# Fitting a nanobody to the helix and strand face of a nucleotidyl transferase domain

The surface covered by this nanobody consisted of a helix, hydrophobic at one end and acidic at the other, together with a neighbouring strand and nearby loops. It belonged to a polymerase nucleotidyl transferase domain-containing protein from unclassified Elusimicrobiota.

Target sequence: MIDQEIVNRTIPILKSYGVARASIFGSFVRGEQTPKSDIDLLIQPPLGMTLFGLGGLCSDLEDALHRPVDLVQYDFIKPSLRKTIMNEKIDIL

Starting nanobody: QVQLVESGGGLVQAGGSLRLSCAASGFTFRRYYMGWYRQAPGKEREFVAAIGRSGGFEYYADSVKGRFTISRDNAKNTVYLQMNSLKPEDTAVYYCAVWSRSSLRSGIGPDYWGQGTQVTVSS

Co-folded model of the target and the binder:
């Protein structure tokens, strides 16, 4: 069960960076999270987002969610994990 | 104590390939952005490539796109740079680099560097 507060805090930040497509996956979706778990997000970055733009987005998300956030672009999912991630993900944006 | 140790450099003919490795210790590797810079003789250090925490994004300088591939193995605390179709202009000392969250946000540059590994591409 996904904590709705995580979703509610995440969406506005993603939108402020121009991200229009995002999903949550990983331990938070499977209900296997611990207090130390990262929040795993798939995003489609807007055209022209730089490495530093991505860093800013990640930092703002971590500040808002009070835990580490791992950002993965849909096109860069490890091939060995793609089926699992795409089957478990929950689209939020 | 952050430690970044590059290896895999050497002399190679133009058109050849090399694979660089960077072994990291002293920090929680999976939480940091990793990358490579290089410095040719008489030039400023320049960005080559960067990779996200889980490998979920990759960025490349225009001069190496399509020829170089960055990767990481979080179980081994290692980042790699596969360099193909090498040109004499790729001759440089290659440095492993790490960004913290704050340095990536600020855009100033990496927090830590390795000692570097020499890559020499002969024509």
């Amino acid at each position: 069960m996904i904590d709705q507060e995580i979703v509610n805090r995440t969406i506005p930040i993603l939108k402020s960076y121009g991200v229009a497509r995002a999903s949550i996956f990983g331990s938070f979706v499977r209900g296997e999270q611990t207090p130390k778990s990262d929040i795993d997000l798939l995003i489609q970055p807007p055209l022209g987002m730089t490495l530093f733009g991505l860093g800013g987005l990640c930092s703002d998300l971590e500040d808002a969610l009070h835990r580490p956030v791992d950002l993965v672009q849909y096109d860069f999912i490890k091939p060995s994990l793609r089926k699992t991630i795409m089957n478990e993900k929950i689209d939020i944006l | 104590q952050v430690q970044l140790v590059e290896s895999g450099g050497g002399l190679v003919q133009a058109g050849g390939s090399l694979r660089l490795s960077c072994a990291a210790s002293g920090f929680t590797f999976r939480r940091y952005y990793m990358g490579w810079y290089r410095q040719a003789p008489g030039k400023e250090r320049e960005f080559v490539a960067a990779i996200g925490r889980s490998g979920g994004f990759e960025y490349y300088a225009d001069s190496v796109k399509g020829r170089f591939t960055i990767s990481r193995d979080n179980a081994k605390n290692t980042v790699y740079l596969q360099m193909n179709s090498l040109k004499p202009e790729d001759t440089a000392v290659y440095y492993c680099a790490v960004w913290s969250r704050s340095s990536l946000r600020s855009g100033i540059g990496p927090d830590y560097w390795g000692q570097g590994t020499q890559v020499t591409v002969s024509s």

Every structure and binding verdict here came from computation, with no experimental measurement behind it. Residues are numbered sequentially along each chain, rather than by an antibody scheme.

At the start, the binder's CDR2 lay along the target strand and against target Leu51, CDR3 followed the helix, and CDR1 reached target Asp38 and Pro68. Each mutant was made from, and compared with, the best design so far, called the incumbent.

## The acidic patch and the adjacent strand

The first mutant changed Arg101 to Phe and Arg105 to Tyr in the binder's CDR3, and its predicted affinity was far lower. Arg101 had formed salt bridges with target Glu62 and Asp63, and Arg105 with target Asp60. With the aromatics in place, the binder could not be positioned reliably. Removing so much positive charge opposite an acidic patch was a plausible cause, although the edits need not have contributed equally.

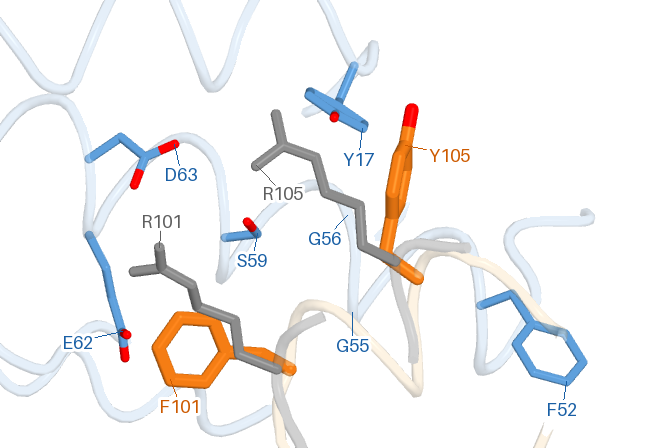
Binder Arg101 to Phe and Arg105 to Tyr near target Ser59, Glu62 and Asp63, with old side chains in gray, new ones in orange and target residues in blue. Throughout, dashed lines are the polar contacts of just the one model drawn; the discussion ignores those that don't recur across predictions.

In CDR2, Arg53 to Met together with Tyr59 to Leu left predicted affinity about the same, so the starting design stayed. Met53 gave up the arginine's salt bridge to target Glu62 and its hydrogen bond to the backbone of target Val69. Leu59 rested on target Leu51 and Leu54, where the tyrosine had covered Thr50 and Leu51. Elsewhere, binder Glu58 gained a backbone hydrogen bond with target Gln73, while binder Arg101 lost its bridge to target Asp63. Gains and losses may have cancelled.

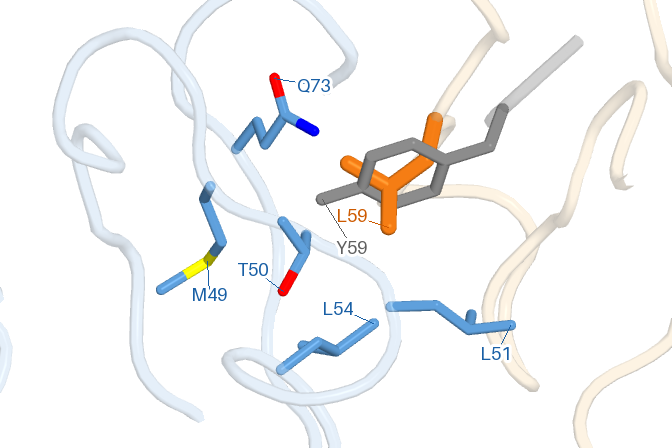
Binder Tyr59 to Leu beside target Thr50, Leu51 and Leu54.

Binder Arg53 to Lys, on its own, was predicted to stabilize the complex and was carried forward. Lysine preserved the links to target Glu62 and the Val69 backbone, and it added packing against target Asp70. Its slimmer tip probably fitted better between helix and strand while supplying the same charge.

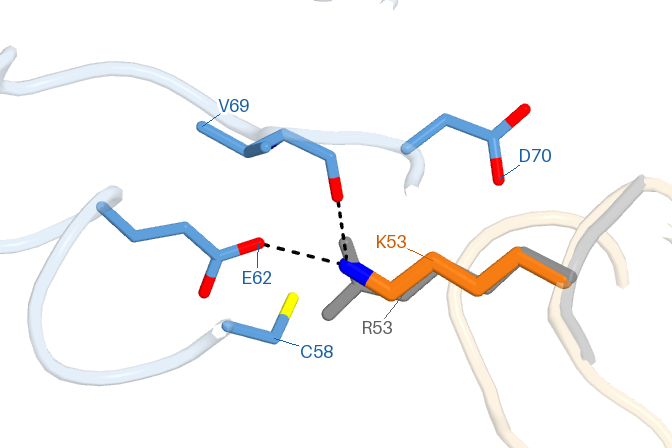
Binder Arg53 to Lys among target Cys58, Glu62, Val69 and Asp70.

## Around target Leu51 and Phe52

Changing Ala50 to Pro in CDR2 was expected to give a much weaker binder. The alanine's methyl group had sat against target Leu51, and no dependable binding arrangement emerged for the mutant. Proline restricts the backbone and lacks an amide hydrogen, so it may have distorted the binder strand leading into the loop.

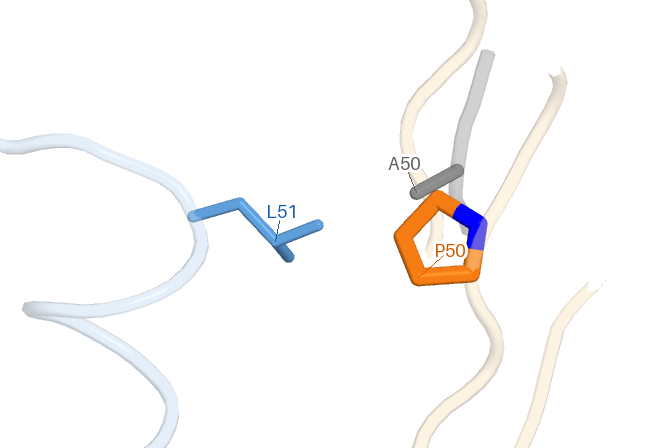
Binder Ala50 to Pro next to target Leu51.

Predicted affinity was also far lower with Gly107 to Val in CDR3. The glycine had only grazed target Phe52, yet the valine mutant had no well-defined placement. So slight a contact did not explain the result. The loop may have needed a backbone shape, or a tight space, that suited glycine and excluded a branched side chain.

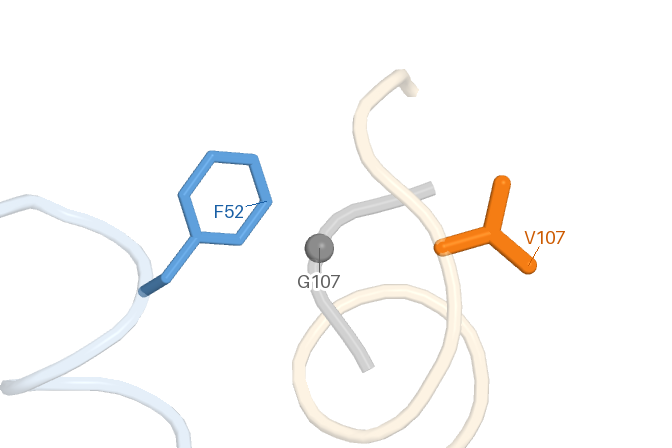
Binder Gly107 to Val next to target Phe52.

The mutant with Tyr59 to Arg in CDR2 was expected to be a stronger binder, and it became the incumbent. Tyrosine had lain against target Thr50, Leu51 and Leu54. Arginine kept the Leu51 contact and formed hydrogen bonds to target Gln73 and the backbone of target Met49. This suggested a site suited to a long side chain with a hydrocarbon stem for packing and a tip that donates hydrogen bonds.

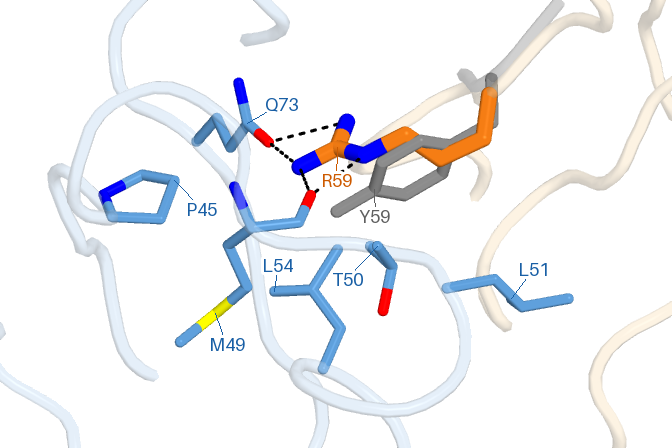
Binder Tyr59 to Arg with target Met49, Leu51, Leu54 and Gln73.

Pairing Ala50 to Gly in CDR2 with Ile108 to Thr in CDR3 gave higher predicted affinity, and both edits were kept. Gly50 retained only a trace of alanine's contact with target Leu51. Thr108 brushed target Phe52, whereas the isoleucine had made no consistent contact. Meanwhile, binder Phe47 settled onto target Leu51, and binder Phe57 onto target Leu71. The smaller residues perhaps let their neighbours seat more closely, but neither edit could be credited alone.

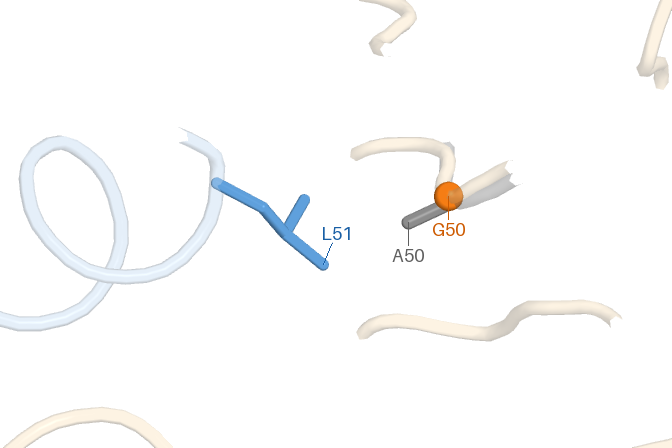
Binder Ala50 to Gly beside target Leu51.

The CDR3 edits Ser103 to Trp and Leu104 to Trp were together predicted to destabilize the complex. Trp103 covered target Leu51 and Phe52, where serine had hardly reached Phe52. Trp104 kept leucine's contacts with target Phe52 and Gly55, extended to Gly56 and hydrogen-bonded to Ser59. However, binder Trp99 lost its packing against target Phe52, and binder Arg101 and Arg105 lost theirs against target Ser59. The large rings appeared to win contacts by displacing their neighbours.

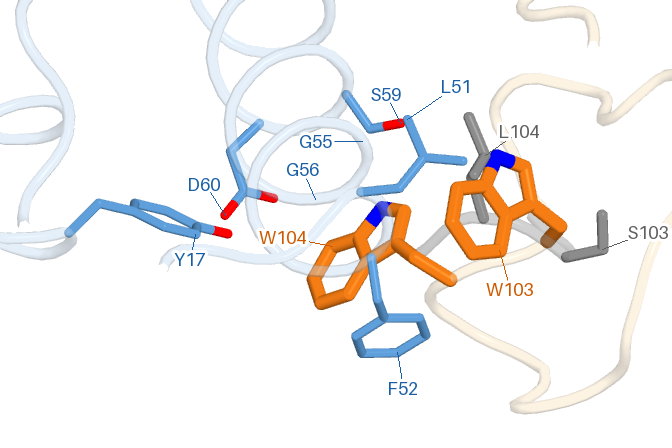
Binder Ser103 to Trp and Leu104 to Trp along target Leu51, Phe52, Gly55, Gly56 and Ser59.

With binder Gly50 to Trp, predicted affinity dropped steeply. The glycine's light touch on target Leu51 gave way to a complex that could not be modelled with confidence. Alanine and glycine had both been accommodated here, so the likely problem was a lack of room for an indole ring.

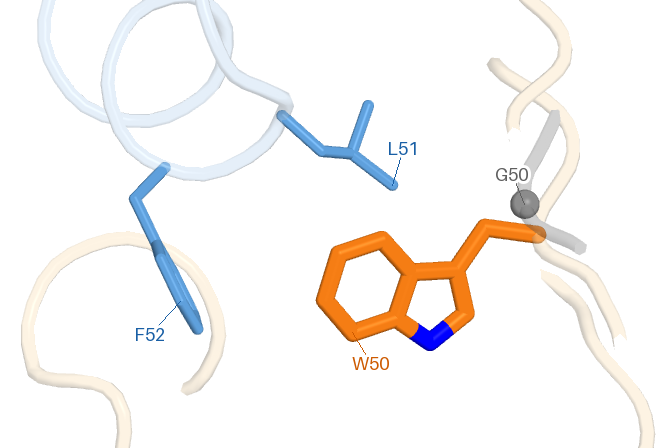
Binder Gly50 to Trp near target Leu51 and Phe52.

## The flanks at target Phe76 and Asp60

A mutant combining Gly55 to Glu in CDR2 with Arg105 to Ser in CDR3 was expected to be a far weaker binder. Binder Gly55 had only skimmed target Phe76. Arg105 had bridged to target Asp60 and Asp63, and had both packed against target Ser59 and hydrogen-bonded to its backbone. The mutant's position on the target was uncertain. As in the first mutant, losing Arg105 was a reasonable suspect, but replacing a loop glycine with an acid could also have done the damage.

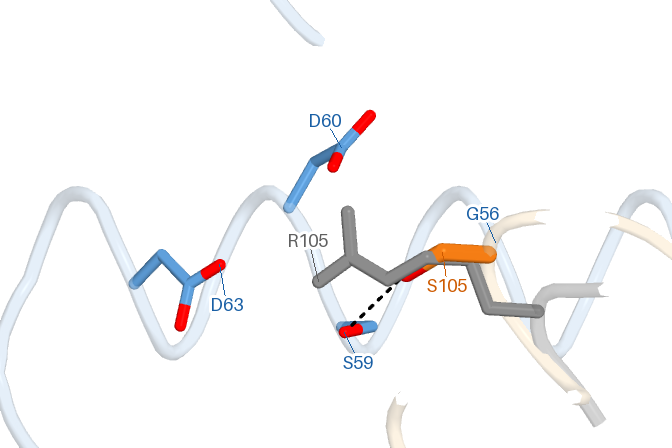
Binder Arg105 to Ser opposite target Gly56, Ser59, Asp60 and Asp63.

Binder Glu58 to Leu plus Ser103 to Gly was predicted to destabilize the complex severely. Leu58 kept little of the glutamate's packing against target Phe76, and Gly103 lost the serine's faint contact with target Phe52. Binder Phe47 also came away from target Leu51. That loss, or a more flexible CDR3, might have mattered, but the effects of the edits could not be separated.

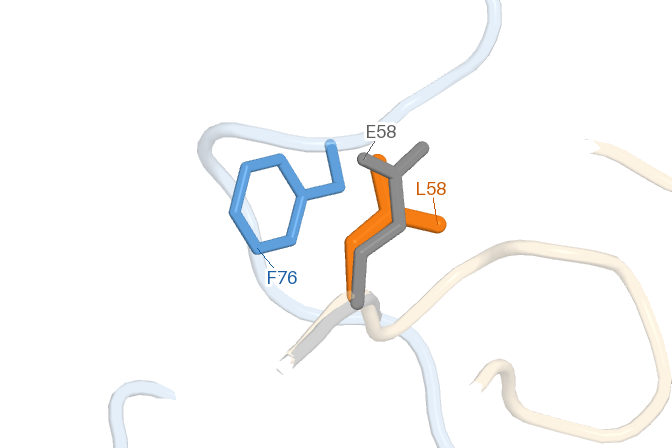
Binder Glu58 to Leu beside target Phe76.

## CDR2 between target Leu51 and Gln73

Reverting binder Arg59 to Tyr made predicted affinity much lower. The ring still touched target Leu51, but the hydrogen bonds to target Met49 and Gln73 disappeared. Binder Phe57 also shifted off target Leu51 towards Ile43, Pro45 and Val72. The arginine's polar contacts therefore seemed to help hold this stretch of CDR2 in register.

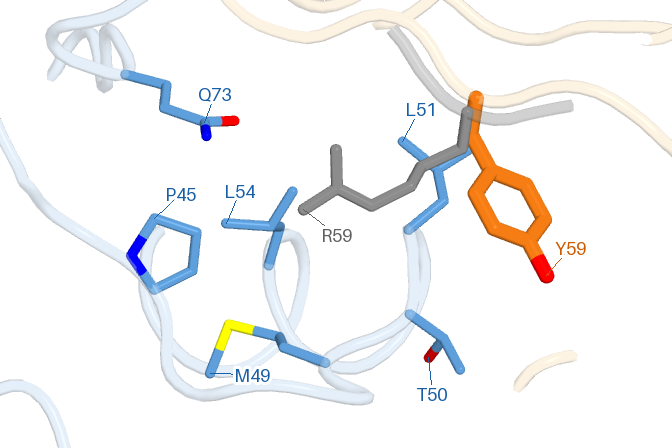
Binder Arg59 to Tyr with target Pro45, Met49, Leu51 and Gln73.

Changing the binder's own Ile51 to Lys was expected to weaken binding greatly. The isoleucine had scarcely met target Leu51, and the lysine mutant yielded no trustworthy complex. This position usually points into a nanobody's core, so a buried charge may have disturbed the support beneath CDR2.

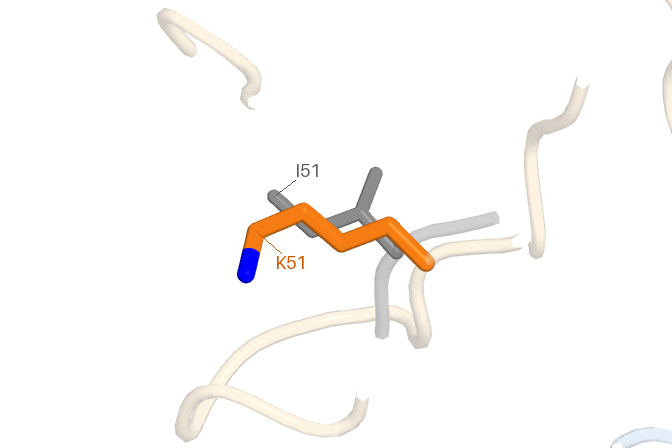
Binder Ile51 to Lys, with no target residue close enough to be drawn.

For Phe57 to Tyr in CDR2, predicted affinity was far lower. Both rings contacted target Leu51, Leu54, Leu71 and Gln73, and the only contact lost was between binder Tyr33 and target Leu51. The contacts thus explained little. One possibility was the cost of burying a hydroxyl among leucines without a hydrogen-bond partner.

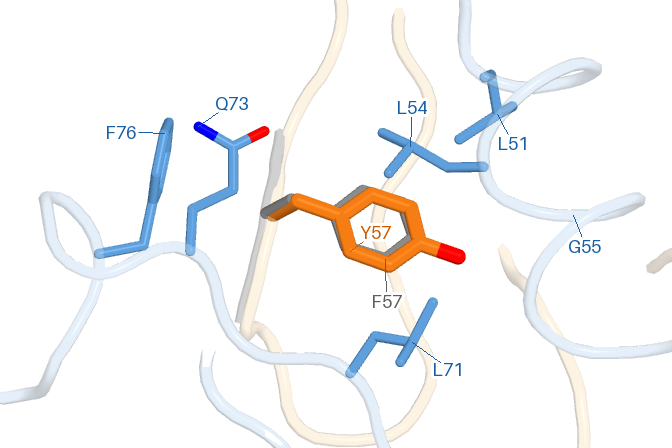
Binder Phe57 to Tyr among target Leu51, Leu54, Leu71 and Gln73.

Binder Arg59 to Phe was predicted to destabilize the complex strongly. Phenylalanine lay against target Thr50, Leu51 and Leu54 but could not replace the hydrogen bonds to Met49 and Gln73. As with the tyrosine reversion, binder Phe57 left target Leu51 and binder Tyr33 left target Gly55. Aromatic packing was apparently a poor substitute for the arginine's polar tip.

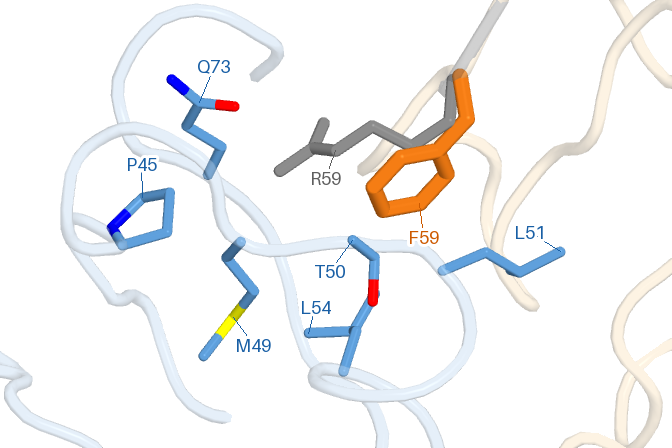
Binder Arg59 to Phe with target Met49, Thr50, Leu51, Leu54 and Gln73.

Making Phe57 to Ile and Glu58 to Asp together in CDR2 brought no clear change in predicted affinity, and the incumbent stayed. Ile57 held on to target Leu54, Leu71 and Gln73 and traded Leu51 for Val72, consistent with a site that accepted nonpolar side chains of different shapes. The shorter Asp58 hardly reached target Phe76. New packing of binder Arg59 against target Leu54, and of binder Arg105 against target Gly56, may have compensated.

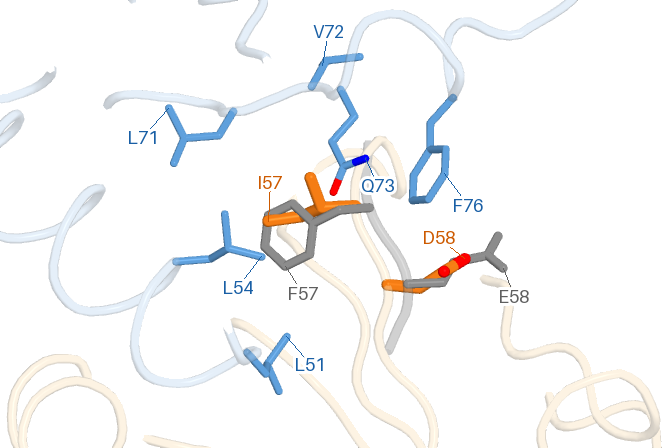
Binder Phe57 to Ile and Glu58 to Asp near target Leu54, Leu71, Val72, Gln73 and Phe76.

## CDR1 and CDR3 along the helix

Tyr33 to Ile in CDR1, combined with Trp99 to Phe in CDR3, was expected to give a stronger binder, and this mutant became the incumbent. Ile33 kept the tyrosine's contact with target Leu51 but not with target Gly55. Phe99 covered target Leu51 and Phe52 as tryptophan had, and binder Arg59 gained packing against target Leu54. Smaller, wholly nonpolar side chains may have fitted this hydrophobic patch more snugly, though the gain could only be assigned to the pair.

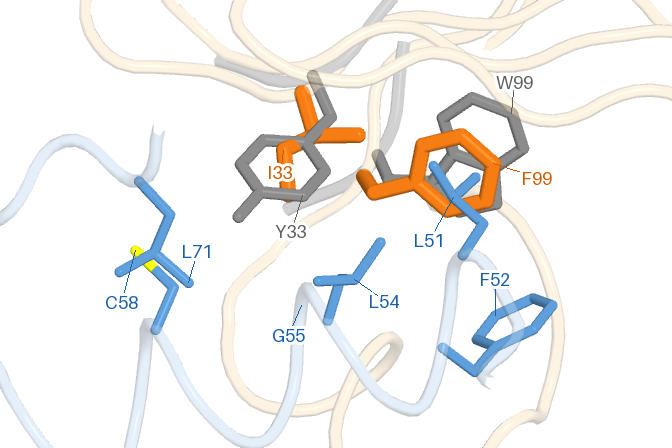
Binder Tyr33 to Ile and Trp99 to Phe around target Leu51, Phe52, Leu54 and Gly55.

Predicted affinity was essentially unchanged by Arg101 to Ser in CDR3, and the edit was not kept. Serine still packed against target Ser59 and hydrogen-bonded to it, but the salt bridges to target Glu62 and Asp63 were gone. They may have been dispensable because binder Lys53 and Arg105 already paired with those acids, and because exposed salt bridges often add little in water.

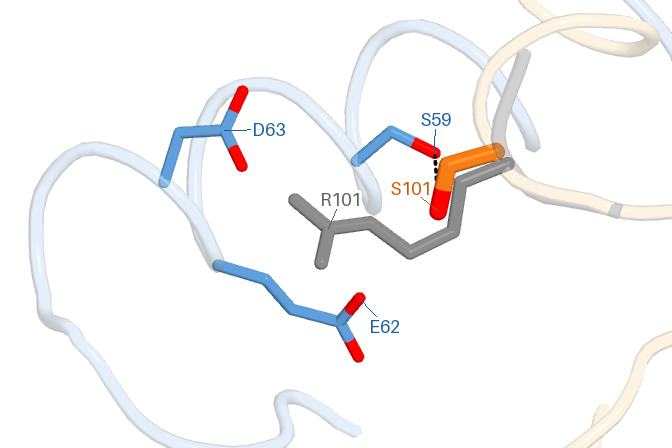
Binder Arg101 to Ser facing target Ser59, Glu62 and Asp63.

## The interface as a whole

The best design carried Tyr33 to Ile, Ala50 to Gly, Arg53 to Lys, Tyr59 to Arg, Trp99 to Phe and Ile108 to Thr. Its predicted affinity was far higher than that of the starting nanobody, and its interface was modelled with confidence.

Final sequence: QVQLVESGGGLVQAGGSLRLSCAASGFTFRRYIMGWYRQAPGKEREFVAGIGKSGGFERYADSVKGRFTISRDNAKNTVYLQMNSLKPEDTAVYYCAVFSRSSLRSGTGPDYWGQGTQVTVSS

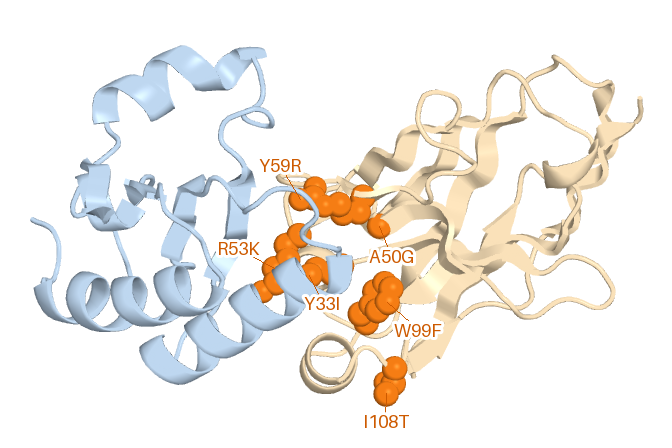
The whole final complex, with the target in pale blue, the binder in pale orange and side chains that differ from the start as orange spheres.

Around target Leu51 and Phe52, the predictions favored a nonpolar cover of moderate bulk, supplied by binder Ile33, Phe47, Phe99 and Leu104, with a very small residue at position 50. Between helix and strand, they favored a hydrophobic side chain at binder position 57, arginine at 59 to hydrogen-bond with target Met49 and Gln73, and lysine at 53 to link target Glu62 and Val69. Binder Ser54 and Gly56 hydrogen-bonded to the target strand, and binder Arg30 and Arg31 paired with target Asp38, though none of these was varied. At the acidic end of the helix, the predictions supported keeping binder Arg105, which was never edited alone, while position 101 tolerated serine.

The binder edits to avoid, by these predictions, were proline or tryptophan at 50, lysine at 51, tyrosine at 57, an aromatic at 59, valine at 107 and paired tryptophans at 103 and 104. The same held for leucine at 58 with glycine at 103, and for both combinations that removed Arg105.